# Side-chain replacements in a minibinder against a polymerase nucleotidyl transferase domain-containing protein

The target was a polymerase nucleotidyl transferase domain-containing protein.

Target sequence: MKVDLTSLMAELKEGLQTLYGDRLKGLYLFGSYARHEADEESDVDVLVVLDRVDNYSQEIDRTGQMVSVLSLEHGVTISRVFATEQRWLEDQTMFFLNVREEAVPV

Starting binder sequence: GEEAKLELLRRAAIFAYRSAMAVLALEAAIGGREPSDDDRDMIEFLYYRAKRFYQFLSLNRSEEEVAELIRELAQ

Predicted complex (target, then binder):
Amino acid sequence: MKVDLTSLMAELKEGLQTLYGDRLKGLYLFGSYARHEADEESDVDVLVVLDRVDNYSQEIDRTGQMVSVLSLEHGVTISRVFATEQRWLEDQTMFFLNVREEAVPV
Amino acid sequence: GEEAKLELLRRAAIFAYRSAMAVLALEAAIGGREPSDDDRDMIEFLYYRAKRFYQFLSLNRSEEEVAELIRELAQ
């Protein structure tokens, strides 16, 4: 079954906006779905840009239930990466350089 | 249904397992040398990818069931 990516991304953004409010500075799709290379077993990779990330594991915990529900509803695994605005804009490592080249705003 | 849910959880277990194994492989390739900023970012990405998929499994199955899924992958 194909993932309805438009619906999934809209629901994910709404959930993150509810959870984070003004702290949410951006949401981007990257990885195989952004490159149009995804298959049925591909993970959906998203970058969640926040005003601050003091404890990375805490943000994983905070979003876990909402992301789990969306994963089950849409039949797809979702991988979320958190970054501050500054890291997203300025980090020069290959990971962030590659993500910035392919990222699609949600 | 329940079969589709179980298949999704199995895929999450595969991603968790492979991400964890990729961390070990990268650490071995680094060996005794100083990790670069790229190495550190890649380790961070893979480690937390494994953690996120393990969290997904744990929210949907008991600790014993998660261990069984992962054990099947290690065969």

All structures and binding effects described here were predicted by computation, not measured.

## 1. K51R

In the starting binder, which served as the first baseline, K51 on helix 2 formed a hydrogen bond with target S57. With K51R, the modelled interface deteriorated sharply. The variant could not be placed reliably on the target, so no contacts were available to explain the result. Because the positive charge was kept, the bulkier end of arginine may have been responsible. The baseline was unchanged.

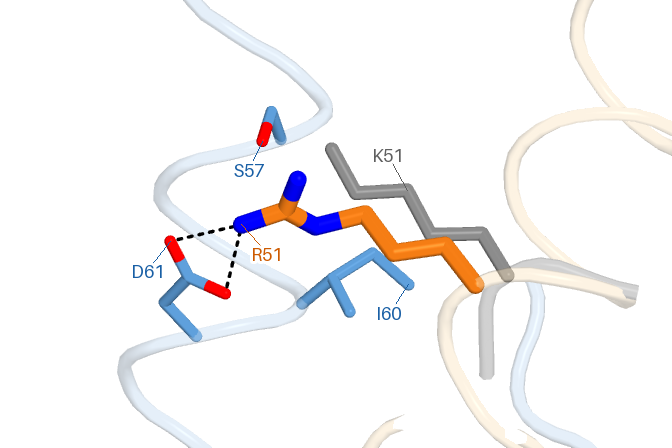
Binder replacement K51R beside target S57, I60 and D61, with the old side chain in gray, the new one in orange and target residues in blue. Each close-up shows one of several predicted models, with close polar atoms joined by dashes; the text counts only contacts that most of the models share.

## 2. D41T+F45Y

Both replacements lay on binder helix 2. D41 had formed a salt bridge with target R87 and a hydrogen bond with T93, close to the like-charged D91, while binder F45 rested against target V81 and F95.

The pair was predicted to stabilize the complex greatly and became the baseline. T41 contacted target T93, F95 and F96, and Y45 kept the partners of the phenylalanine. Threonine plausibly relieved charge repulsion and suited the aromatic patch, but neither replacement was tested alone.

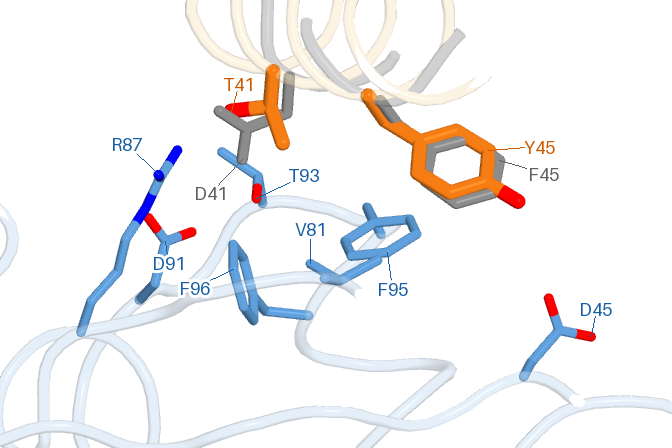
Binder replacements D41T+F45Y with target D45, V81, R87, D91, T93, F95 and F96.

## 3. F15H

F15H replaced a helix 1 residue that only grazed target E41, D43 and T77 in the baseline. The modelled interface improved, and the replacement was carried forward. H15 settled against target D43 and T77. Binder F53 gained contact with target I78 and S79, while binder R52 lost target Y56 and V81. A smaller, polar ring probably matched this acidic loop region better than a phenyl group.

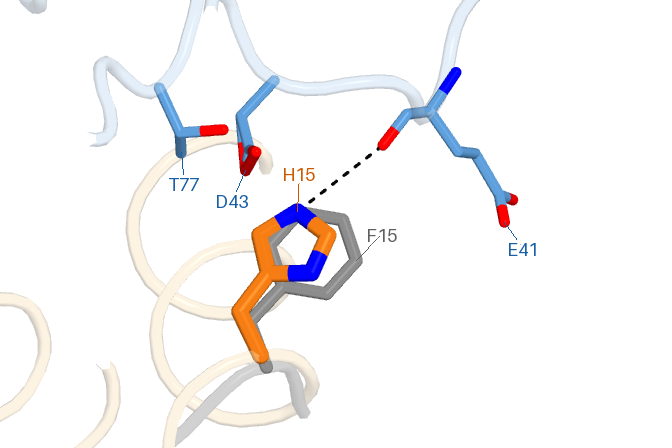
Binder replacement F15H near target E41, D43 and T77.

## 4. K5W+Y48W

Tryptophan replaced both K5 on helix 1, which lay against target L72, and Y48 on helix 2, which touched target Y56 and I60. This variant was predicted to destabilize the complex strongly and was set aside.

The tryptophans kept those partners, and W48 added target S57. However, binder K51 lost its hydrogen bond to S57, and binder H15 parted from target D43. The large rings may have displaced other contacts, although their separate effects were unresolved.

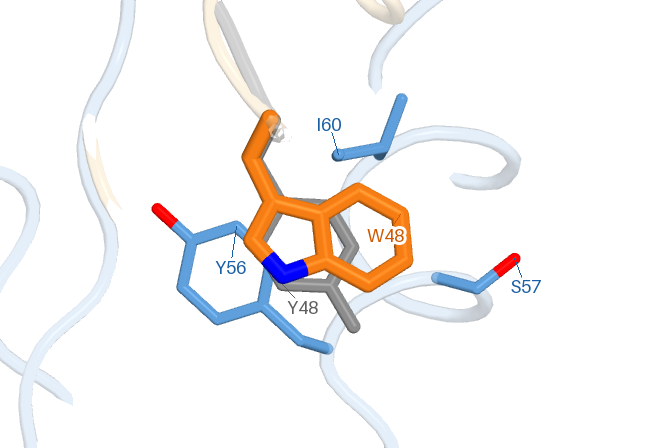
Binder replacement Y48W with target Y56, S57 and I60.

## 5. T41L

T41L enlarged the helix 2 side chain that sat against target T93, F95 and F96. The modelled interface deteriorated, so threonine stayed. Leucine reached the same target residues, leaving no obvious explanation in the contacts. The site may prefer a compact, partly polar side chain to a larger hydrophobic one.

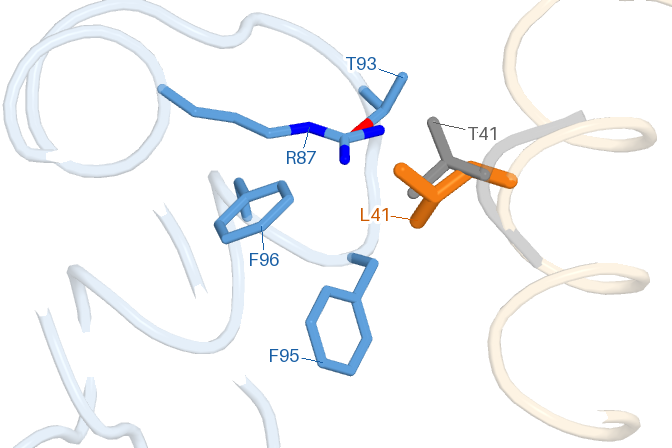
Binder replacement T41L among target R87, T93, F95 and F96.

## 6. D38L

Leucine was placed at D38 on helix 2, which touched target T93 and M94 and hydrogen-bonded to the M94 backbone. A large destabilization of the complex was predicted, and the baseline was retained. No dependable bound arrangement emerged. A leucine side chain cannot form hydrogen bonds, so it may have left the target backbone without a polar partner.

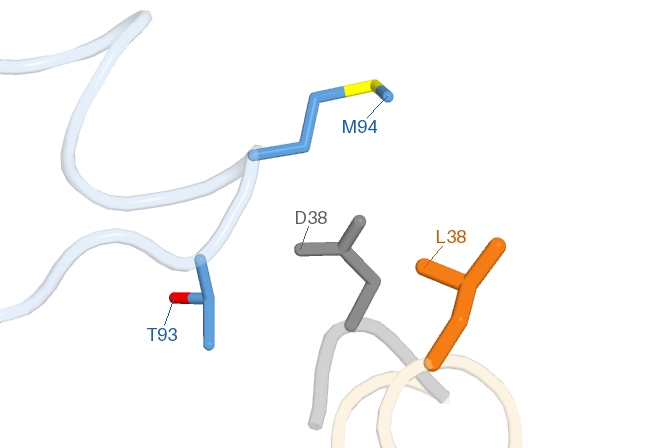
Binder replacement D38L beside target T93 and M94.

## 7. R11K

R11 on helix 1 donated a hydrogen bond to the backbone of target E40 and leaned on E41. When lysine took its place, the modelled interface deteriorated, and the variant was dropped. K11 preserved the backbone bond but lost the contact with target E41. The broad guanidinium group of arginine probably covered this loop in a way that positive charge alone could not reproduce.

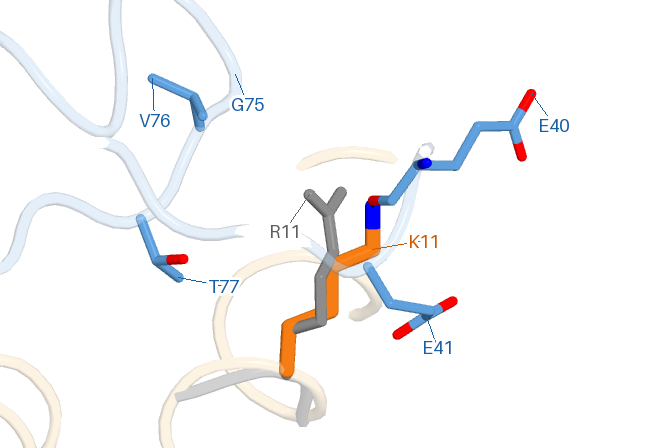
Binder replacement R11K with target E40, E41, G75, V76 and T77.

## 8. A12H

A12H introduced a ring on helix 1 where alanine had scarcely reached target T77. The replacement was predicted to destabilize the complex and was not kept. H12 made fuller contact with T77, but binder L8, R11 and F53 lost their packing against target T77, E41 and I78, respectively. The added bulk appeared to gain its own contact at the expense of its neighbours.

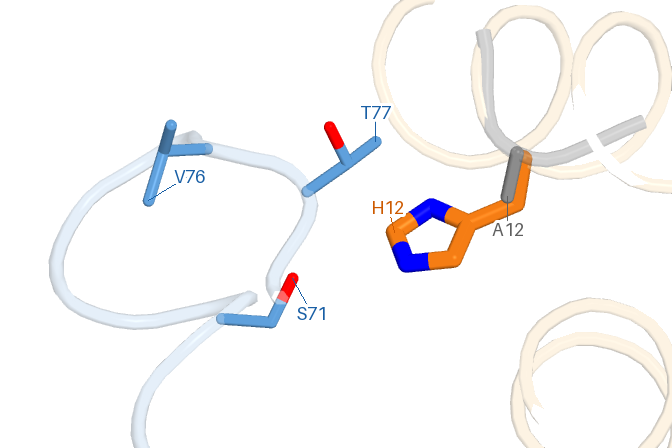
Binder replacement A12H near target S71, V76 and T77.

## 9. F53I

Isoleucine replaced F53 on helix 2, whose ring spanned target D43, T77, I78 and S79. The modelled interface deteriorated severely, and phenylalanine remained in the baseline.

I53 made no persistent target contact. Binder H15 also lost target D43 and T77, and binder R11 lost its bond to the target E40 backbone. The shorter, branched side chain probably could not fill the space of the ring, which may also have helped to seat helix 1.

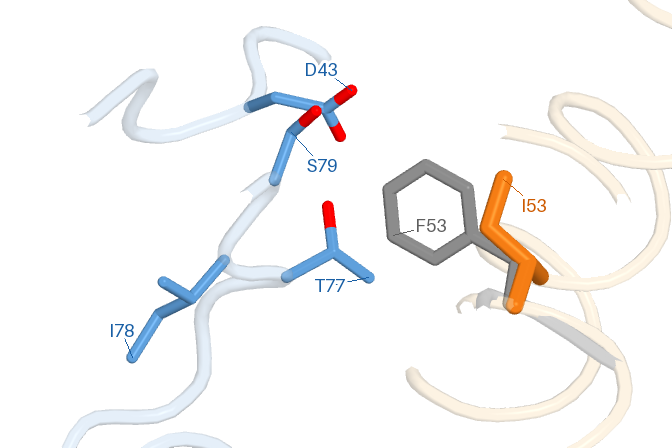
Binder replacement F53I with target D43, T77, I78 and S79.

## 10. L73A

L73A shortened a helix 3 residue that had no lasting contact with the target. It was predicted to stabilize the complex and entered the baseline. A73 likewise stayed off the target, although binder R11 gained a salt bridge with target E41. A small adjustment among the binder helices was possible, but the contacts at position 73 did not explain the gain.

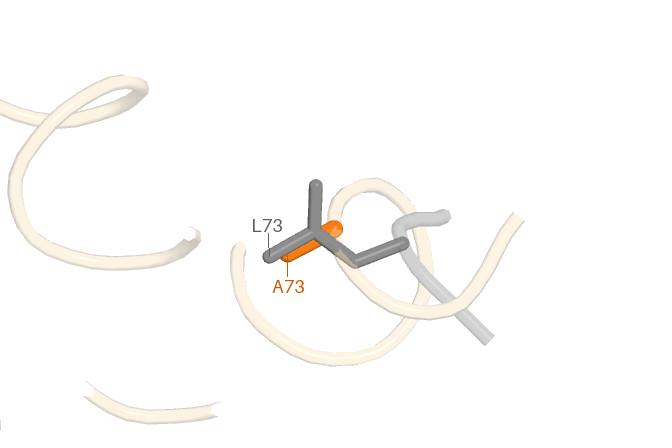
Binder replacement L73A, with no target residue close enough to be drawn.

## 11. Q55M+F56M

Adjacent helix 2 residues were both changed to methionine. Q55 had rested on target I60 and hydrogen-bonded to its backbone and to R80, while F56 covered target S68, S71 and L72. A marked deterioration of the modelled interface followed, and neither replacement was kept.

M55 touched target I60 and D61 without the hydrogen bonds, and M56 retained the partners of the ring. Binder K51 gained a salt bridge with target D61, but binder K5 and L59 lost contacts, and the salt bridge from R11 to target E41 broke. Lost polar bonding, loss of the flat aromatic surface, or both could have been responsible.

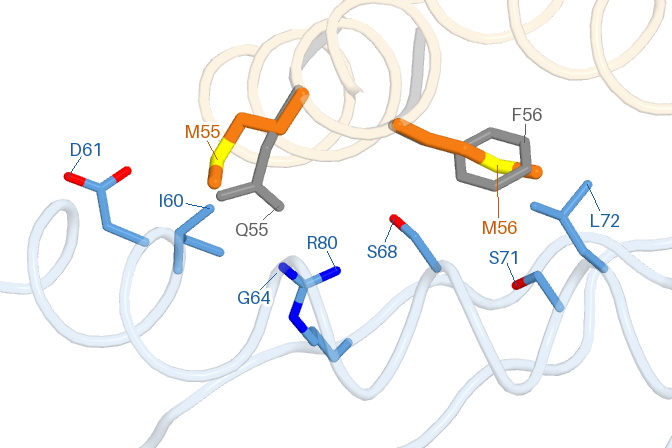
Binder replacements Q55M+F56M with target I60, D61, G64, S68, S71, L72 and R80.

## 12. D38N

D38N removed the charge from the helix 2 residue that touched target T93 and M94 and bonded to the M94 backbone. The modelled interface was essentially unchanged, and the baseline kept aspartate. Asparagine reproduced all of these contacts. Taken with D38L, this suggested that a short, hydrogen-bonding side chain mattered more here than negative charge.

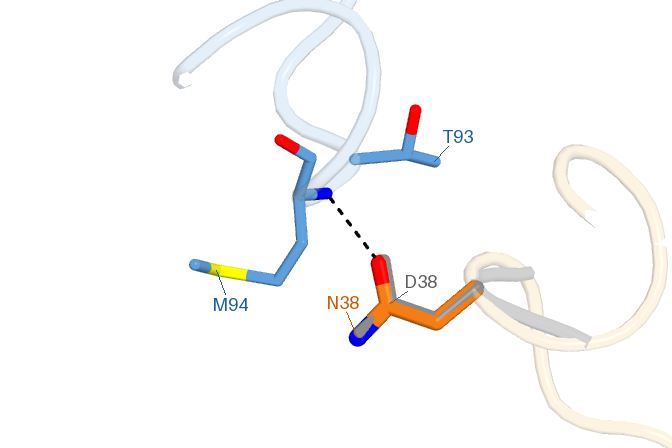
Binder replacement D38N beside target T93 and M94.

## 13. K5R+L8D

This variant altered the beginning of helix 1, where K5 touched target L72 and L8 lay across target L72, G75, V76 and T77. It was predicted to destabilize the complex substantially and was discarded.

R5 held no stable contact, and D8 only brushed target L72 and G75. Binder R11 lost its polar links to target E40 and E41, and binder D38 lost target T93. Placing a carboxylate on a largely nonpolar patch was a likely cause, though a contribution from K5R could not be excluded.

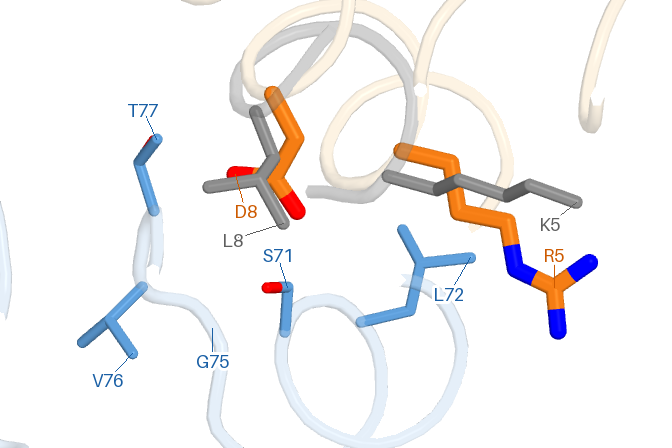
Binder replacements K5R+L8D with target S71, L72, G75, V76 and T77.

## 14. R52E

R52E reversed the charge of a helix 2 residue that lay against target S79 and R80, hydrogen-bonding to S79 and the R80 backbone. The modelled interface improved, making this variant the baseline.

E52 kept the backbone bond and formed a salt bridge with target R80, while binder Q55 gained a hydrogen bond to target D61. Removing a positive charge from beside R80 probably helped to outweigh the contacts that binder F53, L59 and N60 lost with target D43, G64 and S68, respectively.

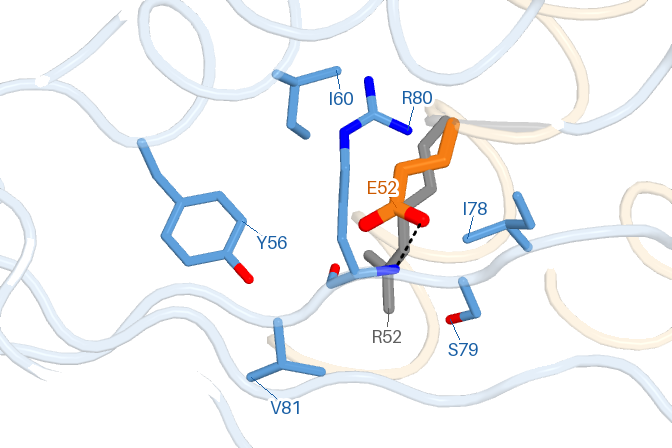
Binder replacement R52E with target Y56, I60, I78, S79, R80 and V81.

## 15. F53E

Glutamate replaced F53 on helix 2, which in this baseline contacted target T77, I78 and S79. The change was predicted to destabilize the complex and was not adopted.

E53 gave up those contacts and sat near the negatively charged target D43. Binder R49 lost its links to target D45 and S79, although binder H15 gained a hydrogen bond to D43. As with F53I, loss of the ring was the likely problem, here accompanied by charge repulsion.

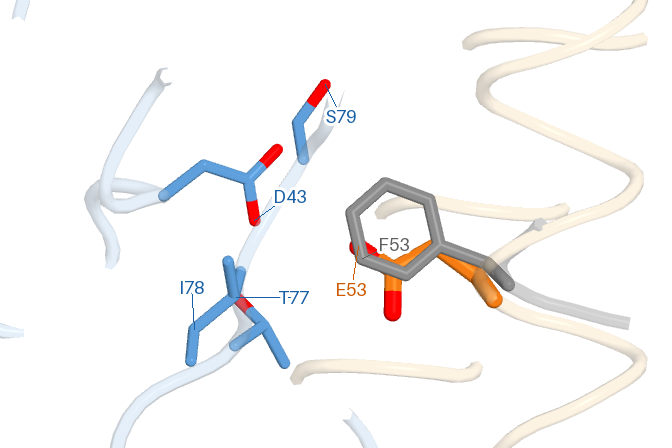
Binder replacement F53E near target D43, T77, I78 and S79.

## 16. K51M+L59Q

Before these helix 2 replacements, K51 hydrogen-bonded to target S57 and L59 made only glancing contact with target S68. Predicted stability stayed about the same, and the baseline stood.

M51 lightly touched target S57, Q59 skimmed target G64, Q65 and S68, and binder F53 regained target D43. Unless the two replacements offset each other, the lysine hydrogen bond was dispensable. The K51R result therefore more likely reflected a poor fit of arginine than a need for lysine.

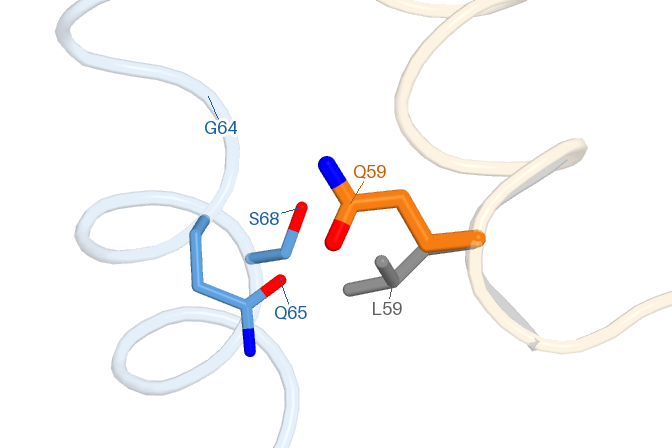
Binder replacement L59Q beside target G64, Q65 and S68.

## 17. L8V

L8V trimmed the helix 1 side chain lying on target L72, G75, V76 and T77. The modelled interface showed no clear change, so leucine was retained. Valine no longer reached T77 but held the rest of the patch, suggesting that nonpolar character mattered more than exact length.

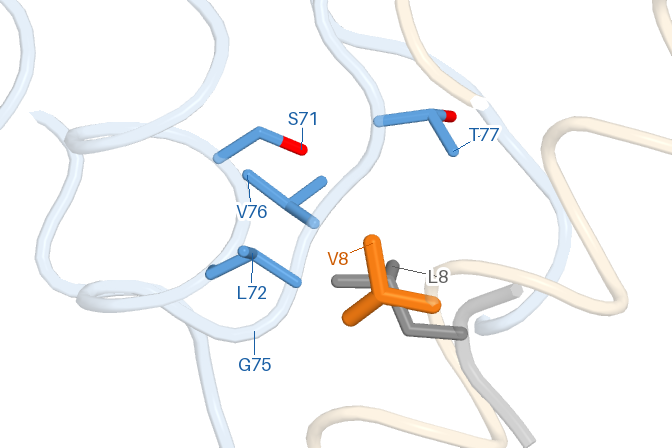
Binder replacement L8V with target S71, L72, G75, V76 and T77.

## 18. I14R+E52Q

This pair changed I14 on helix 1, which had no regular target partner, and E52 on helix 2, which engaged target R80 through packing, a backbone hydrogen bond and a salt bridge. Together the replacements were predicted to stabilize the complex, and both were carried forward.

R14 formed a salt bridge with target E41, as did binder R18. Q52 lay against target S79 and R80 and hydrogen-bonded to both the backbone and side chain of R80, while binder Q55 lost its bond to target D61. Extra positive charge probably suited the acidic loop, and a neutral amide seemed adequate beside R80, but the gain could not be assigned to either replacement.

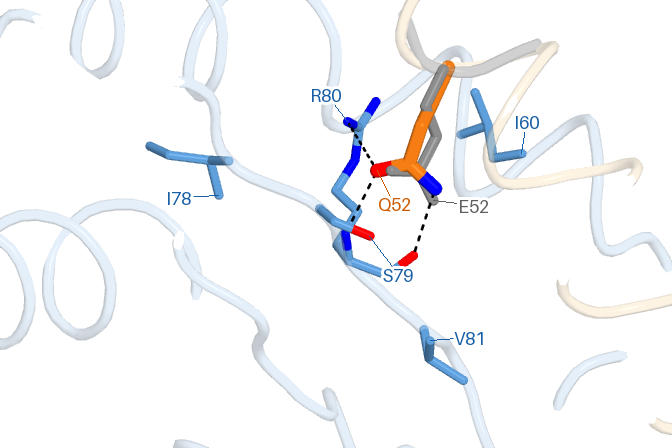
Binder replacement E52Q with target I60, I78, S79, R80 and V81.

## 19. Y48L

Y48L removed the helix 2 ring that rested against target Y56 and I60. The predicted effect on the complex was roughly neutral, and tyrosine stayed. L48 kept both partners and added target S57, while binder K51 gained packing against target S57 and I60 and a salt bridge with D61. An aliphatic side chain apparently sufficed, although the additional contacts brought no net benefit.

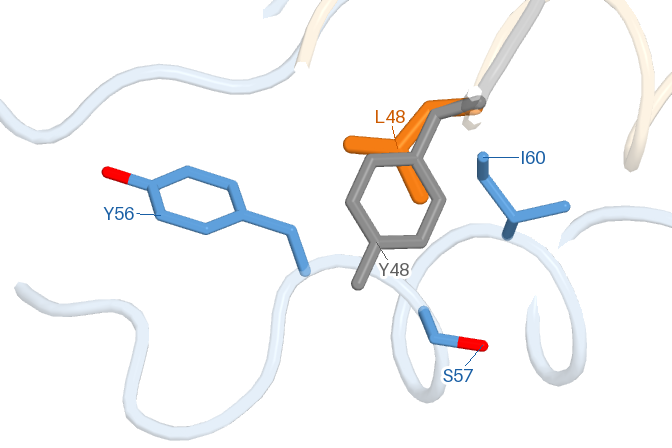
Binder replacement Y48L beside target Y56, S57 and I60.

## Final design and target preferences

The best design was variant 18, which carried I14R+F15H+D41T+F45Y+R52Q+L73A relative to the starting binder. Its modelled interface was greatly improved over the start and was predicted with confidence.

Final binder sequence: GEEAKLELLRRAARHAYRSAMAVLALEAAIGGREPSDDDRTMIEYLYYRAKQFYQFLSLNRSEEEVAELIREAAQ

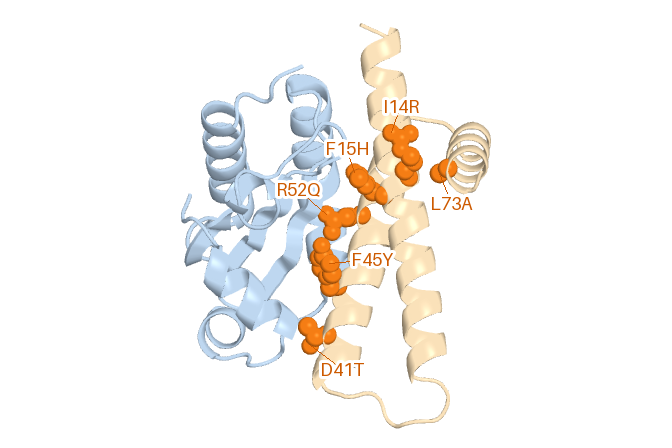
The whole final complex, with the target in pale blue, the binder in pale orange and side chains that differ from the start as orange spheres.

The predictions favored an interface carried mainly by binder helix 2. They called for phenylalanine at position 53 against target D43 and T77 to S79, a short hydrogen-bonding residue (aspartate or asparagine) at 38 for the target M94 backbone, and compact threonine at 41 beside target F95 and F96. At position 52, glutamate or glutamine appeared to suit target R80 better than arginine. Binder Q55 and F56 were best kept, judging from their joint replacement, and position 48 accepted tyrosine or leucine. Binder Y45 covered target V81 and F95, while the unvaried E44 and R49 paired with target R87 and with D43 and D45, respectively.

On helix 1, the predictions favored leucine or valine at position 8, a small residue at 12 and histidine at 15. Arginines at 11, 14 and 18 faced the acidic target loop around E41.

The predictions argued against removing the ring at binder position 53, placing leucine at 38 or 41, adding bulk at 12, and making the seemingly conservative exchanges R11K and K51R. Aspartate at 8, arginine or tryptophan at 5, tryptophan at 48 and methionine at 55 and 56 also appeared best avoided, although that evidence came only from paired replacements.